Shaping an antibody Fv against a Bacillales transcriptional regulator

The target was a transcriptional regulator from Bacillales, possibly a single domain of it.

Target sequence: MKDQIKKAMQHNQIVDIMYIAKDNTNTKRRLQLIKIVGDTVQAYCFTRHAKRTFKSNNILVAYPLLNKASVLNV

Starting Fv: VH: EVQLQQSGVELVRAGSSVKMSCKASGYTFTNYLENWVKQRPGQGLEWIGYNFPLKGKTTYNEKFKGKTTLTVDKSSNTAYMQLRSLTSEDSAVYFCARGSIRLFTIRLDYWGQGTTLTVSS VL: DIQMTQIPSSLSASLGDRVSISCRASQDISKDLNWYQQKPDGTIKLLIYFADKLQSGVPSRFSGSGSGTDYSLTISNLEQEDIATYFCQQSRKVPFTFGGGTKLEIK

Predicted starting complex, target first:
Amino acid sequence: MKDQIKKAMQHNQIVDIMYIAKDNTNTKRRLQLIKIVGDTVQAYCFTRHAKRTFKSNNILVAYPLLNKASVLNV
Amino acid sequence: EVQLQQSGVELVRAGSSVKMSCKASGYTFTNYLENWVKQRPGQGLEWIGYNFPLKGKTTYNEKFKGKTTLTVDKSSNTAYMQLRSLTSEDSAVYFCARGSIRLFTIRLDYWGQGTTLTVSS
Amino acid sequence: DIQMTQIPSSLSASLGDRVSISCRASQDISKDLNWYQQKPDGTIKLLIYFADKLQSGVPSRFSGSGSGTDYSLTISNLEQEDIATYFCQQSRKVPFTFGGGTKLEIK
């Protein structure tokens, strides 16, 4: 997980994540990653239209999106 | 081919503990959730929880948090569920199931054959 | 917890029929809904995920629909092998709860 996030930051990629919210809801978020600080990730969240912090342990999966409009498959 | 092979039938006394296993093959074990589901005879399904081996994370249905311990052994691609302080209410078939998170939705796309647990007084 | 209400609890139909099973969530689950089939021998498989996506290897006579709180599974051209119990499950919010099941019989 951290390696995927680090790669996305190095390539300045937009990333889709599945994130566990405080209320135990599984949510999808689209992020432009800014930096990793300890056990958190700072990003611009396109879903919320704001800069937000995310706990790394609450990110279930992160998939970078390619700038050529490719959909990342697992 | 994806397979989840569960350990055999368990007949145990009330008050004891049991640990059952689910050996995975045919996929990258760490990339999927390993779920457990309870089914009492003639009843519906109850979700117990999952392990996410990639993150070392365990998530429980709160109802089962004091009853169960969910673990994984990444070296053997095996998930384990321990049930403690057994009562007749724990008599059931227990399934393990692979949880896919592909396409950002969670679904149990492959299931084990089930382990039957019978708790005697 | 999100309660899942599944109707009917049992259903009897003829070969070749079209049948539908209803599943209602106690709150909006945003199409995070799966359908499973449990055969009489106890084996379980995934049929439909994300309300309307057909799992690989599942016959196209199975289909799902719905949004918000109301969802359905439809089986067209019913076959003998479709004798089973069907369960819906929401995967929006922990714990991932199941419906009570629908037992399908062929008369």

The site covered strands around Met18, Asn26 and Leu60, plus a helical stretch at Ser56 to Asn58. Binder residues carry H: (heavy) or L: (light), and target residues have no prefix. Numbering is sequential along each chain, with no antibody scheme applied. All structures and binding effects here were computed estimates, awaiting experimental confirmation. Each mutant was built on and compared with the incumbent, the best design so far.

1. The substitutions were H:lysine 55 to threonine, H:isoleucine 101 to phenylalanine and H:arginine 102 to tryptophan. H:Lys55 had hydrogen-bonded to the Ser56 and Ile59 backbone, H:Ile101 had packed against Leu60, and H:Arg102 had grazed Asn73. When the mutant was modeled, the complex was destabilized, and the starting design stayed. No reliable pose emerged, leaving the cause unclear.

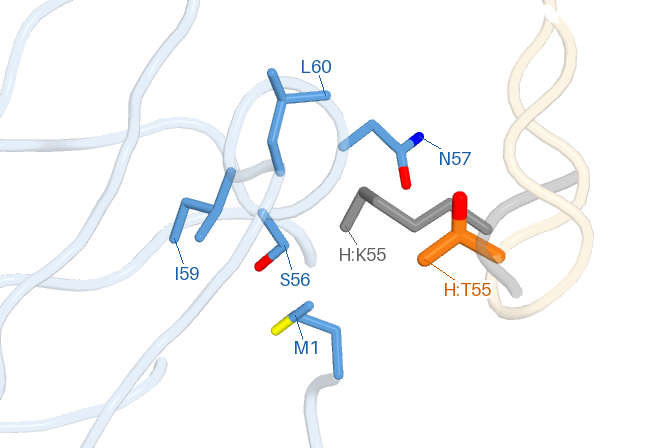
H:lysine 55 to threonine near Ser56, Asn57 and Ile59, with the old side chain gray, the new one orange and target residues blue. In every panel, a dashed line is a polar contact in that particular model; the discussion ignores those that don't recur across predictions.

2. Next came H:phenylalanine 52 to histidine, L:arginine 92 to aspartate and L:phenylalanine 96 to threonine. H:Phe52 had rested on Leu60, L:Arg92 had packed against Thr25 and hydrogen-bonded to the Asn26 backbone, and L:Phe96 had brushed Asn26. The predicted call was greatly reduced binding. The mutant could not be placed with confidence, though making both phenylalanines polar may have cost packing.

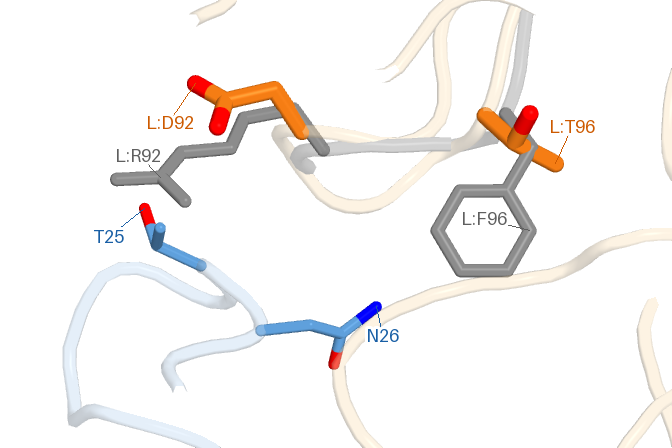
L:arginine 92 to aspartate and L:phenylalanine 96 to threonine, laid onto the earlier pose near Thr25 and Asn26.

3. This mutant paired H:lysine 57 to arginine with L:valine 94 to tyrosine. The lysine had skimmed Asn57 and Asn58, while the valine had packed against Asn24 and shared a backbone hydrogen bond with it. The pair probably improved binding greatly, by prediction, and became the incumbent. H:Arg57 hydrogen-bonded to Asn58 and the Asn57 backbone. L:Tyr94 kept the valine's contacts, added packing on Ile20 and Asn26, and hydrogen-bonded to Asn26. Both larger side chains apparently reached polar partners their predecessors missed, although their contributions were not separated.

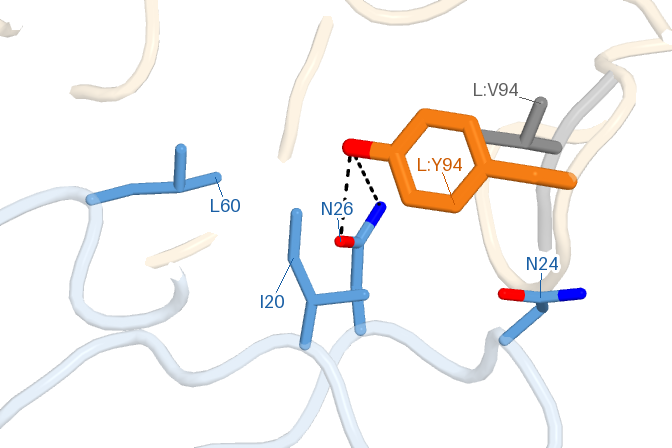
L:valine 94 to tyrosine beside Ile20, Asn24 and Asn26.

4. The changes were H:tyrosine 50 to phenylalanine, H:arginine 102 to valine and H:isoleucine 106 to valine. H:Tyr50 had grazed Ile20 and Leu60, H:Arg102 had lacked a steady contact, and H:Ile106 had packed against Met18. The computed verdict was essentially unchanged binding, so the incumbent stayed. Neither H:Phe50 nor H:Val102 held the target. H:Val106 eased off Met18 while H:Ile101 settled against it, perhaps compensating.

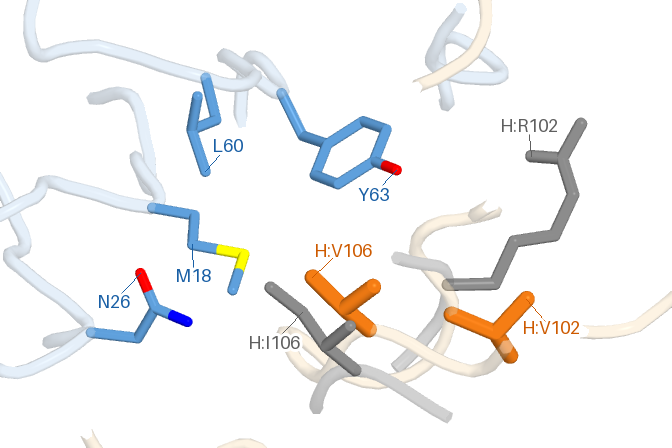
H:isoleucine 106 to valine and H:arginine 102 to valine, with Met18, Asn26, Leu60 and Tyr63.

5. This mutant combined H:lysine 55 to tryptophan, L:arginine 92 to serine and L:tyrosine 94 to threonine. The lysine had engaged Met1, Ser56, Asn57 and Ile59, the arginine Thr25 and Asn26, and the tyrosine Ile20, Asn24 and Asn26. In the model, the complex was strongly destabilized. H:Trp55 lost Ser56 and Asn57, and the small light-chain replacements kept only their backbone-to-backbone bonds. Main-chain pairing alone seemed insufficient.

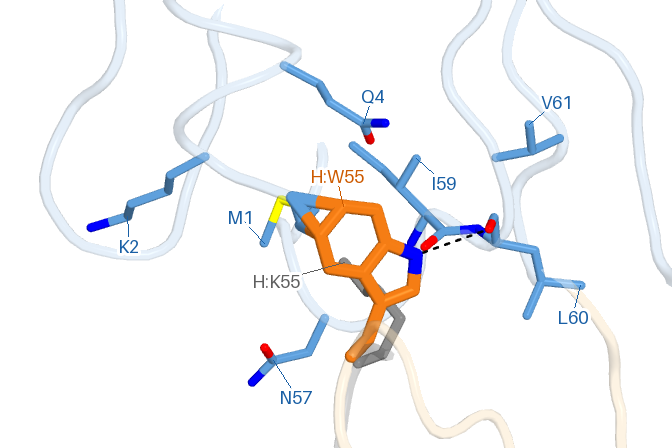
H:lysine 55 to tryptophan near Met1, Asn57 and Ile59.

6. Here the substitutions were H:phenylalanine 52 to tryptophan, H:arginine 57 to glutamate and H:phenylalanine 104 to tyrosine. H:Phe52 had contacted Leu60, and H:Arg57 had bonded to Asn57 and Asn58. H:Phe104 had packed against Asp16, Ile17, Met18, Lys28, Val61 and Tyr63. The prediction was much weaker binding. H:Trp52 retained Leu60, but H:Glu57 lost its hydrogen bonds and H:Tyr104 kept only a backbone bond to Lys28. The added hydroxyl may have fitted poorly in that patch. Lys28 gained a salt bridge with L:Asp32 but also lay near the like-charged L:Arg92.

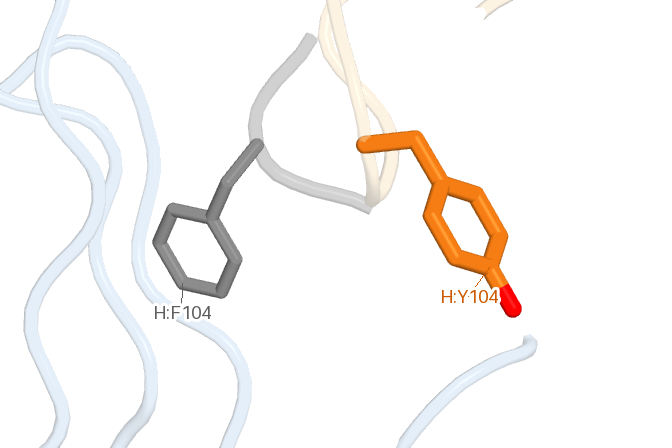
H:phenylalanine 104 to tyrosine, with the old binder laid onto the new pose and no target residue close enough to draw.

7. The next set was H:isoleucine 101 to lysine, H:arginine 102 to lysine and H:phenylalanine 104 to leucine. The isoleucine had brushed Met18, Leu60 and Val61, the arginine had no lasting partner, and the phenylalanine had covered the patch around Met18. These probably impaired binding, according to the model. H:Lys101 packed against Leu60 and bonded to its backbone, and H:Lys102 grazed Met18 and Tyr63. H:Leu104, however, lost the ring's packing, suggesting that hydrophobicity alone was not enough.

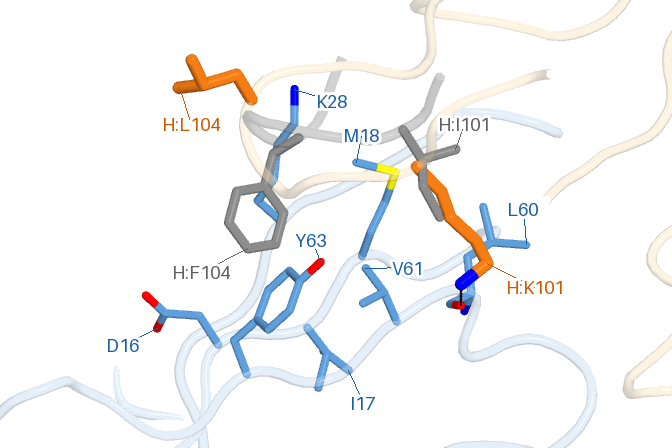
H:phenylalanine 104 to leucine and H:isoleucine 101 to lysine, with Met18, Lys28, Leu60 and Tyr63.

8. This mutant joined H:phenylalanine 52 to asparagine with L:serine 91 to threonine. The phenylalanine had lain against Leu60, and the serine's backbone had bonded to Asn26. The predicted verdict was reduced binding. L:Thr91 preserved that bond, whereas H:Asn52 hardly reached Leu60, making lost nonpolar packing the likelier cause.

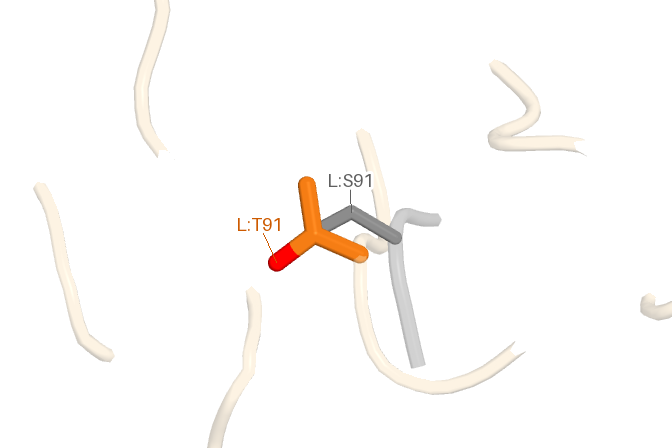
L:serine 91 to threonine, with no target residue near enough to show.

9. The substitutions were H:tyrosine 50 to valine, H:phenylalanine 52 to tryptophan and L:tyrosine 94 to phenylalanine. H:Tyr50 had skimmed Ile20 and Leu60, H:Phe52 had packed against Leu60, and L:Tyr94 had spanned Ile20, Asn24 and Asn26. When these were modeled, the complex was destabilized. H:Val50 made no steady contact, while H:Trp52 added Ile20. L:Phe94 kept Ile20 and Asn24 but lost Asn26, hinting that the tyrosine hydroxyl mattered.

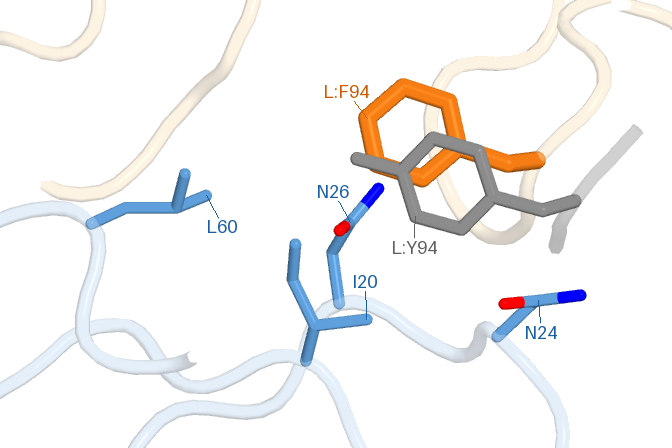
L:tyrosine 94 to phenylalanine beside Ile20, Asn24 and Asn26.

10. Next were H:isoleucine 101 to tryptophan and L:phenylalanine 96 to proline. The isoleucine had lightly touched Met18, Leu60 and Val61, and the phenylalanine Asn26. The computed call was sharply reduced binding, with no trustworthy pose. Tryptophan may have crowded the interface, or proline may have distorted its loop.

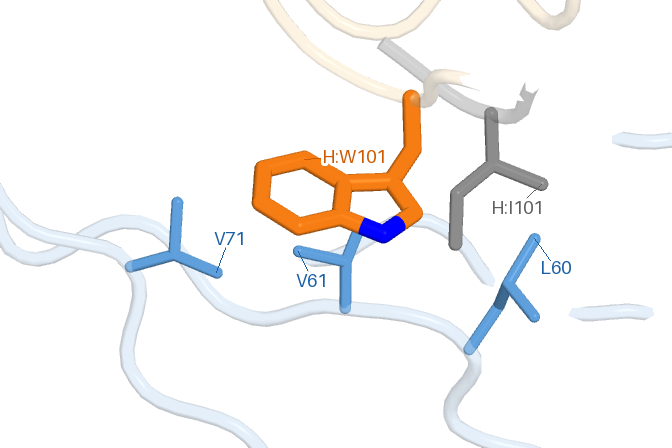
H:isoleucine 101 to tryptophan near Leu60, Val61 and Val71.

11. This mutant carried H:tyrosine 50 to histidine, H:lysine 55 to arginine and H:phenylalanine 104 to threonine. The tyrosine had grazed Ile20 and Leu60, the lysine had engaged Met1, Ser56, Asn57 and Ile59, and the phenylalanine had covered the Met18 patch. Binding was probably impaired, by prediction. H:His50 had no steady partner, and H:Arg55 kept the lysine's hydrogen bonds with less packing. H:Thr104 lost the patch, and L:Tyr94 its Asn26 bond. H:Leu103 moved onto Asp16 and Ile17, apparently an inadequate replacement.

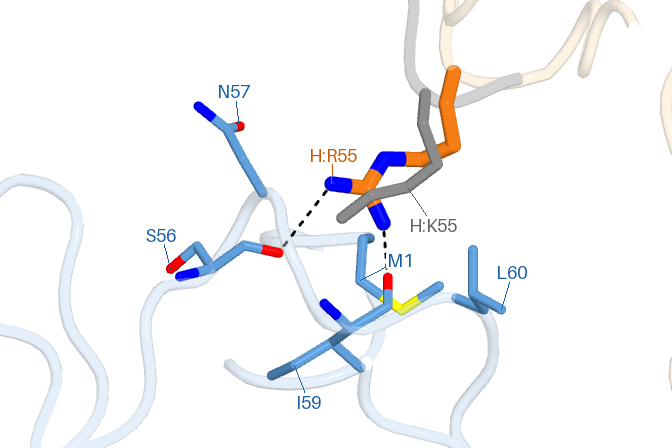
H:lysine 55 to arginine near Ser56, Asn57 and Ile59.

12. The changes were L:serine 30 to alanine, L:aspartate 32 to alanine and L:serine 91 to threonine. Only L:Ser91 had held the target, through its backbone bond to Asn26. The computed verdict was improved binding, and this mutant became the incumbent. The alanines made no steady contact, L:Thr91 kept the bond, and H:Ile101 now packed against Met18. These contacts did not readily explain the gain, though subtle loop repositioning was possible.

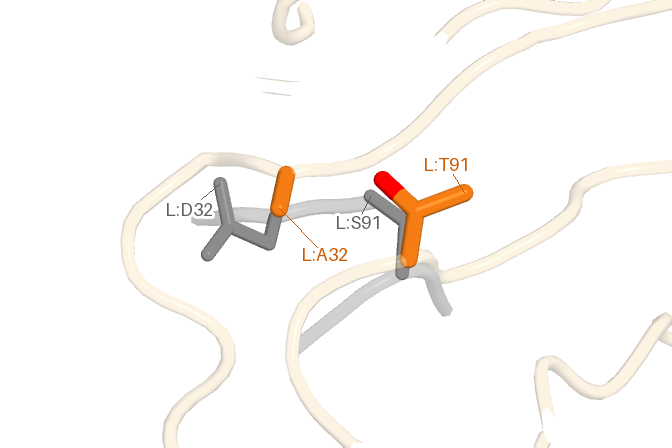
L:serine 91 to threonine and L:aspartate 32 to alanine, with no target residue within drawing range.

13. This set comprised H:leucine 54 to isoleucine, H:arginine 57 to leucine and L:arginine 92 to isoleucine. H:Leu54 had brushed Met1, H:Arg57 had bonded to Asn57 and Asn58, and L:Arg92 had engaged Thr25 and Asn26. The modeled complex was largely unaffected, and the incumbent stayed. H:Ile54 lost touch and H:Leu57 made no hydrogen bonds, while L:Ile92 retained Thr25 packing and the backbone pairing with Asn26. Neither arginine therefore seemed indispensable.

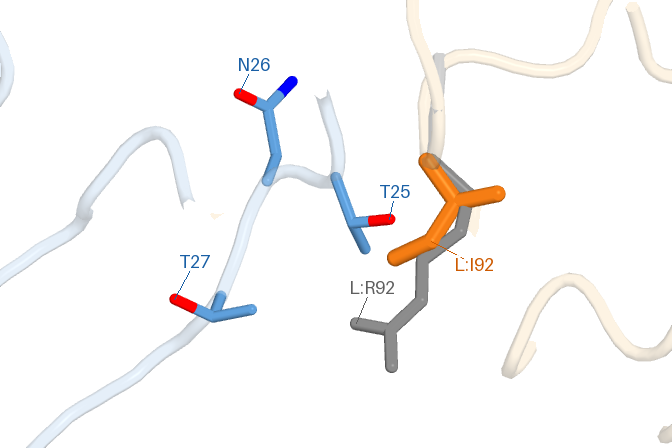
L:arginine 92 to isoleucine beside Thr25, Asn26 and Thr27.

14. This mutant paired H:arginine 107 to glutamine with L:tyrosine 94 to leucine. The arginine had lacked a steady contact, and the tyrosine had spanned Ile20, Asn24 and Asn26. The predicted call was reduced binding. H:Gln107 also stayed clear of the target, and L:Leu94 held only Asn24. Losing the tyrosine's reach and hydroxyl was the likelier explanation.

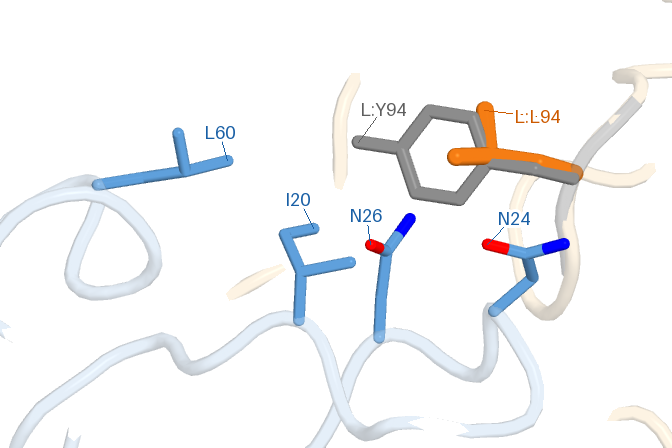
L:tyrosine 94 to leucine beside Ile20, Asn24 and Asn26.

15. The substitutions were H:phenylalanine 104 to glutamate, H:threonine 105 to isoleucine and H:isoleucine 106 to methionine. All three original residues had touched Met18, the threonine only lightly, and the phenylalanine had also covered Asp16, Ile17, Lys28 and Tyr63. The model indicated that these probably impaired binding severely. The replacements made only glancing contacts, despite new packing by H:Ile101 and H:Leu103. A carboxylate plausibly suited neither the nonpolar surface nor nearby Asp16.

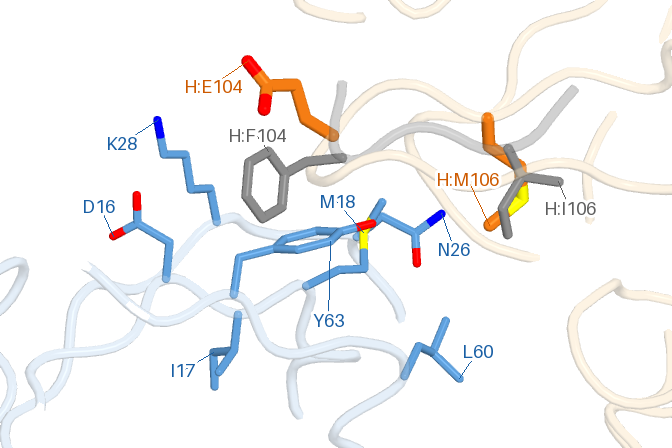
H:phenylalanine 104 to glutamate and H:isoleucine 106 to methionine, with Asp16, Met18, Lys28 and Tyr63.

16. This mutant combined H:phenylalanine 104 to tryptophan with L:phenylalanine 96 to histidine. The former had covered the Met18 patch, and the latter had grazed Asn26. The predicted verdict was reduced binding. Both replacements kept their predecessors' contacts, but L:Tyr94 lost its hydrogen bond to Asn26. That indirect loss may have been responsible, and it could not be assigned to either substitution.

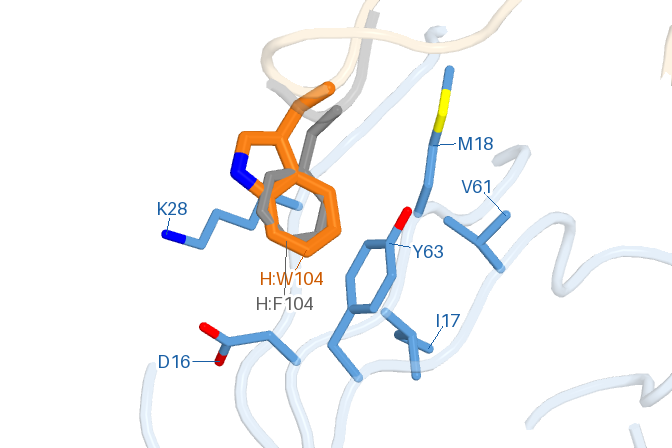
H:phenylalanine 104 to tryptophan among Asp16, Ile17, Met18, Lys28 and Tyr63.

The best design overall was mutant 12, carrying H:Arg57 and L:Tyr94 from mutant 3 along with L:Ala30, L:Ala32 and L:Thr91. Its predicted binding was far better than the starting design's, with moderate confidence in the interface.

Final Fv: VH: EVQLQQSGVELVRAGSSVKMSCKASGYTFTNYLENWVKQRPGQGLEWIGYNFPLKGRTTYNEKFKGKTTLTVDKSSNTAYMQLRSLTSEDSAVYFCARGSIRLFTIRLDYWGQGTTLTVSS VL: DIQMTQIPSSLSASLGDRVSISCRASQDIAKALNWYQQKPDGTIKLLIYFADKLQSGVPSRFSGSGSGTDYSLTISNLEQEDIATYFCQQTRKYPFTFGGGTKLEIK

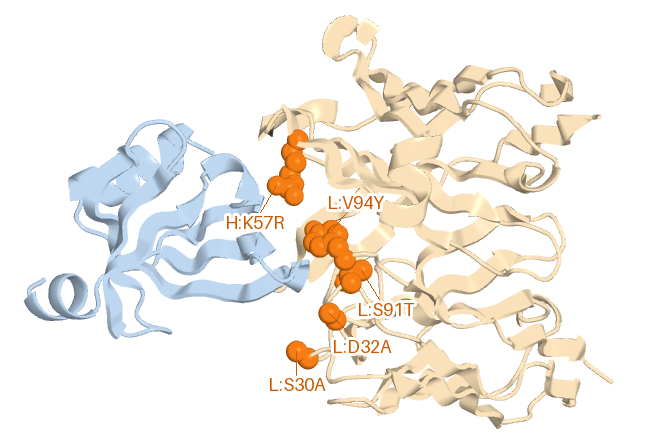
The final complex, with the target pale blue, the binder pale orange and side chains differing from the start as orange spheres.

The predictions favored aromatic side chains at three positions: H:Phe104 on the patch around Met18, H:Phe52 against Leu60, and L:Tyr94 reaching Ile20 and hydrogen-bonding to Asn26. Aliphatic H:Ile101 and H:Ile106 supported the packing on Met18, with valine tolerated at the latter. Long, basic H:Lys55 suited the backbone of Ser56 and Ile59. Light-chain positions 91, 92 and 94 supplied backbone bonds to Asn24 and Asn26, with L:92 apparently best filled by a side chain able to pack against Thr25. H:Arg57 bonded to Asn57 and Asn58 but appeared replaceable by leucine.

The predictions disfavored mutants with nonaromatic or hydroxyl-bearing residues at H:104, polar residues at H:52, large aromatics at H:101, or replacements for L:Tyr94 or L:Phe96. Tryptophan at H:52 or H:104 preserved packing but appeared in no improved mutant. Because substitutions always came in groups, these preferences for individual positions remained inferences.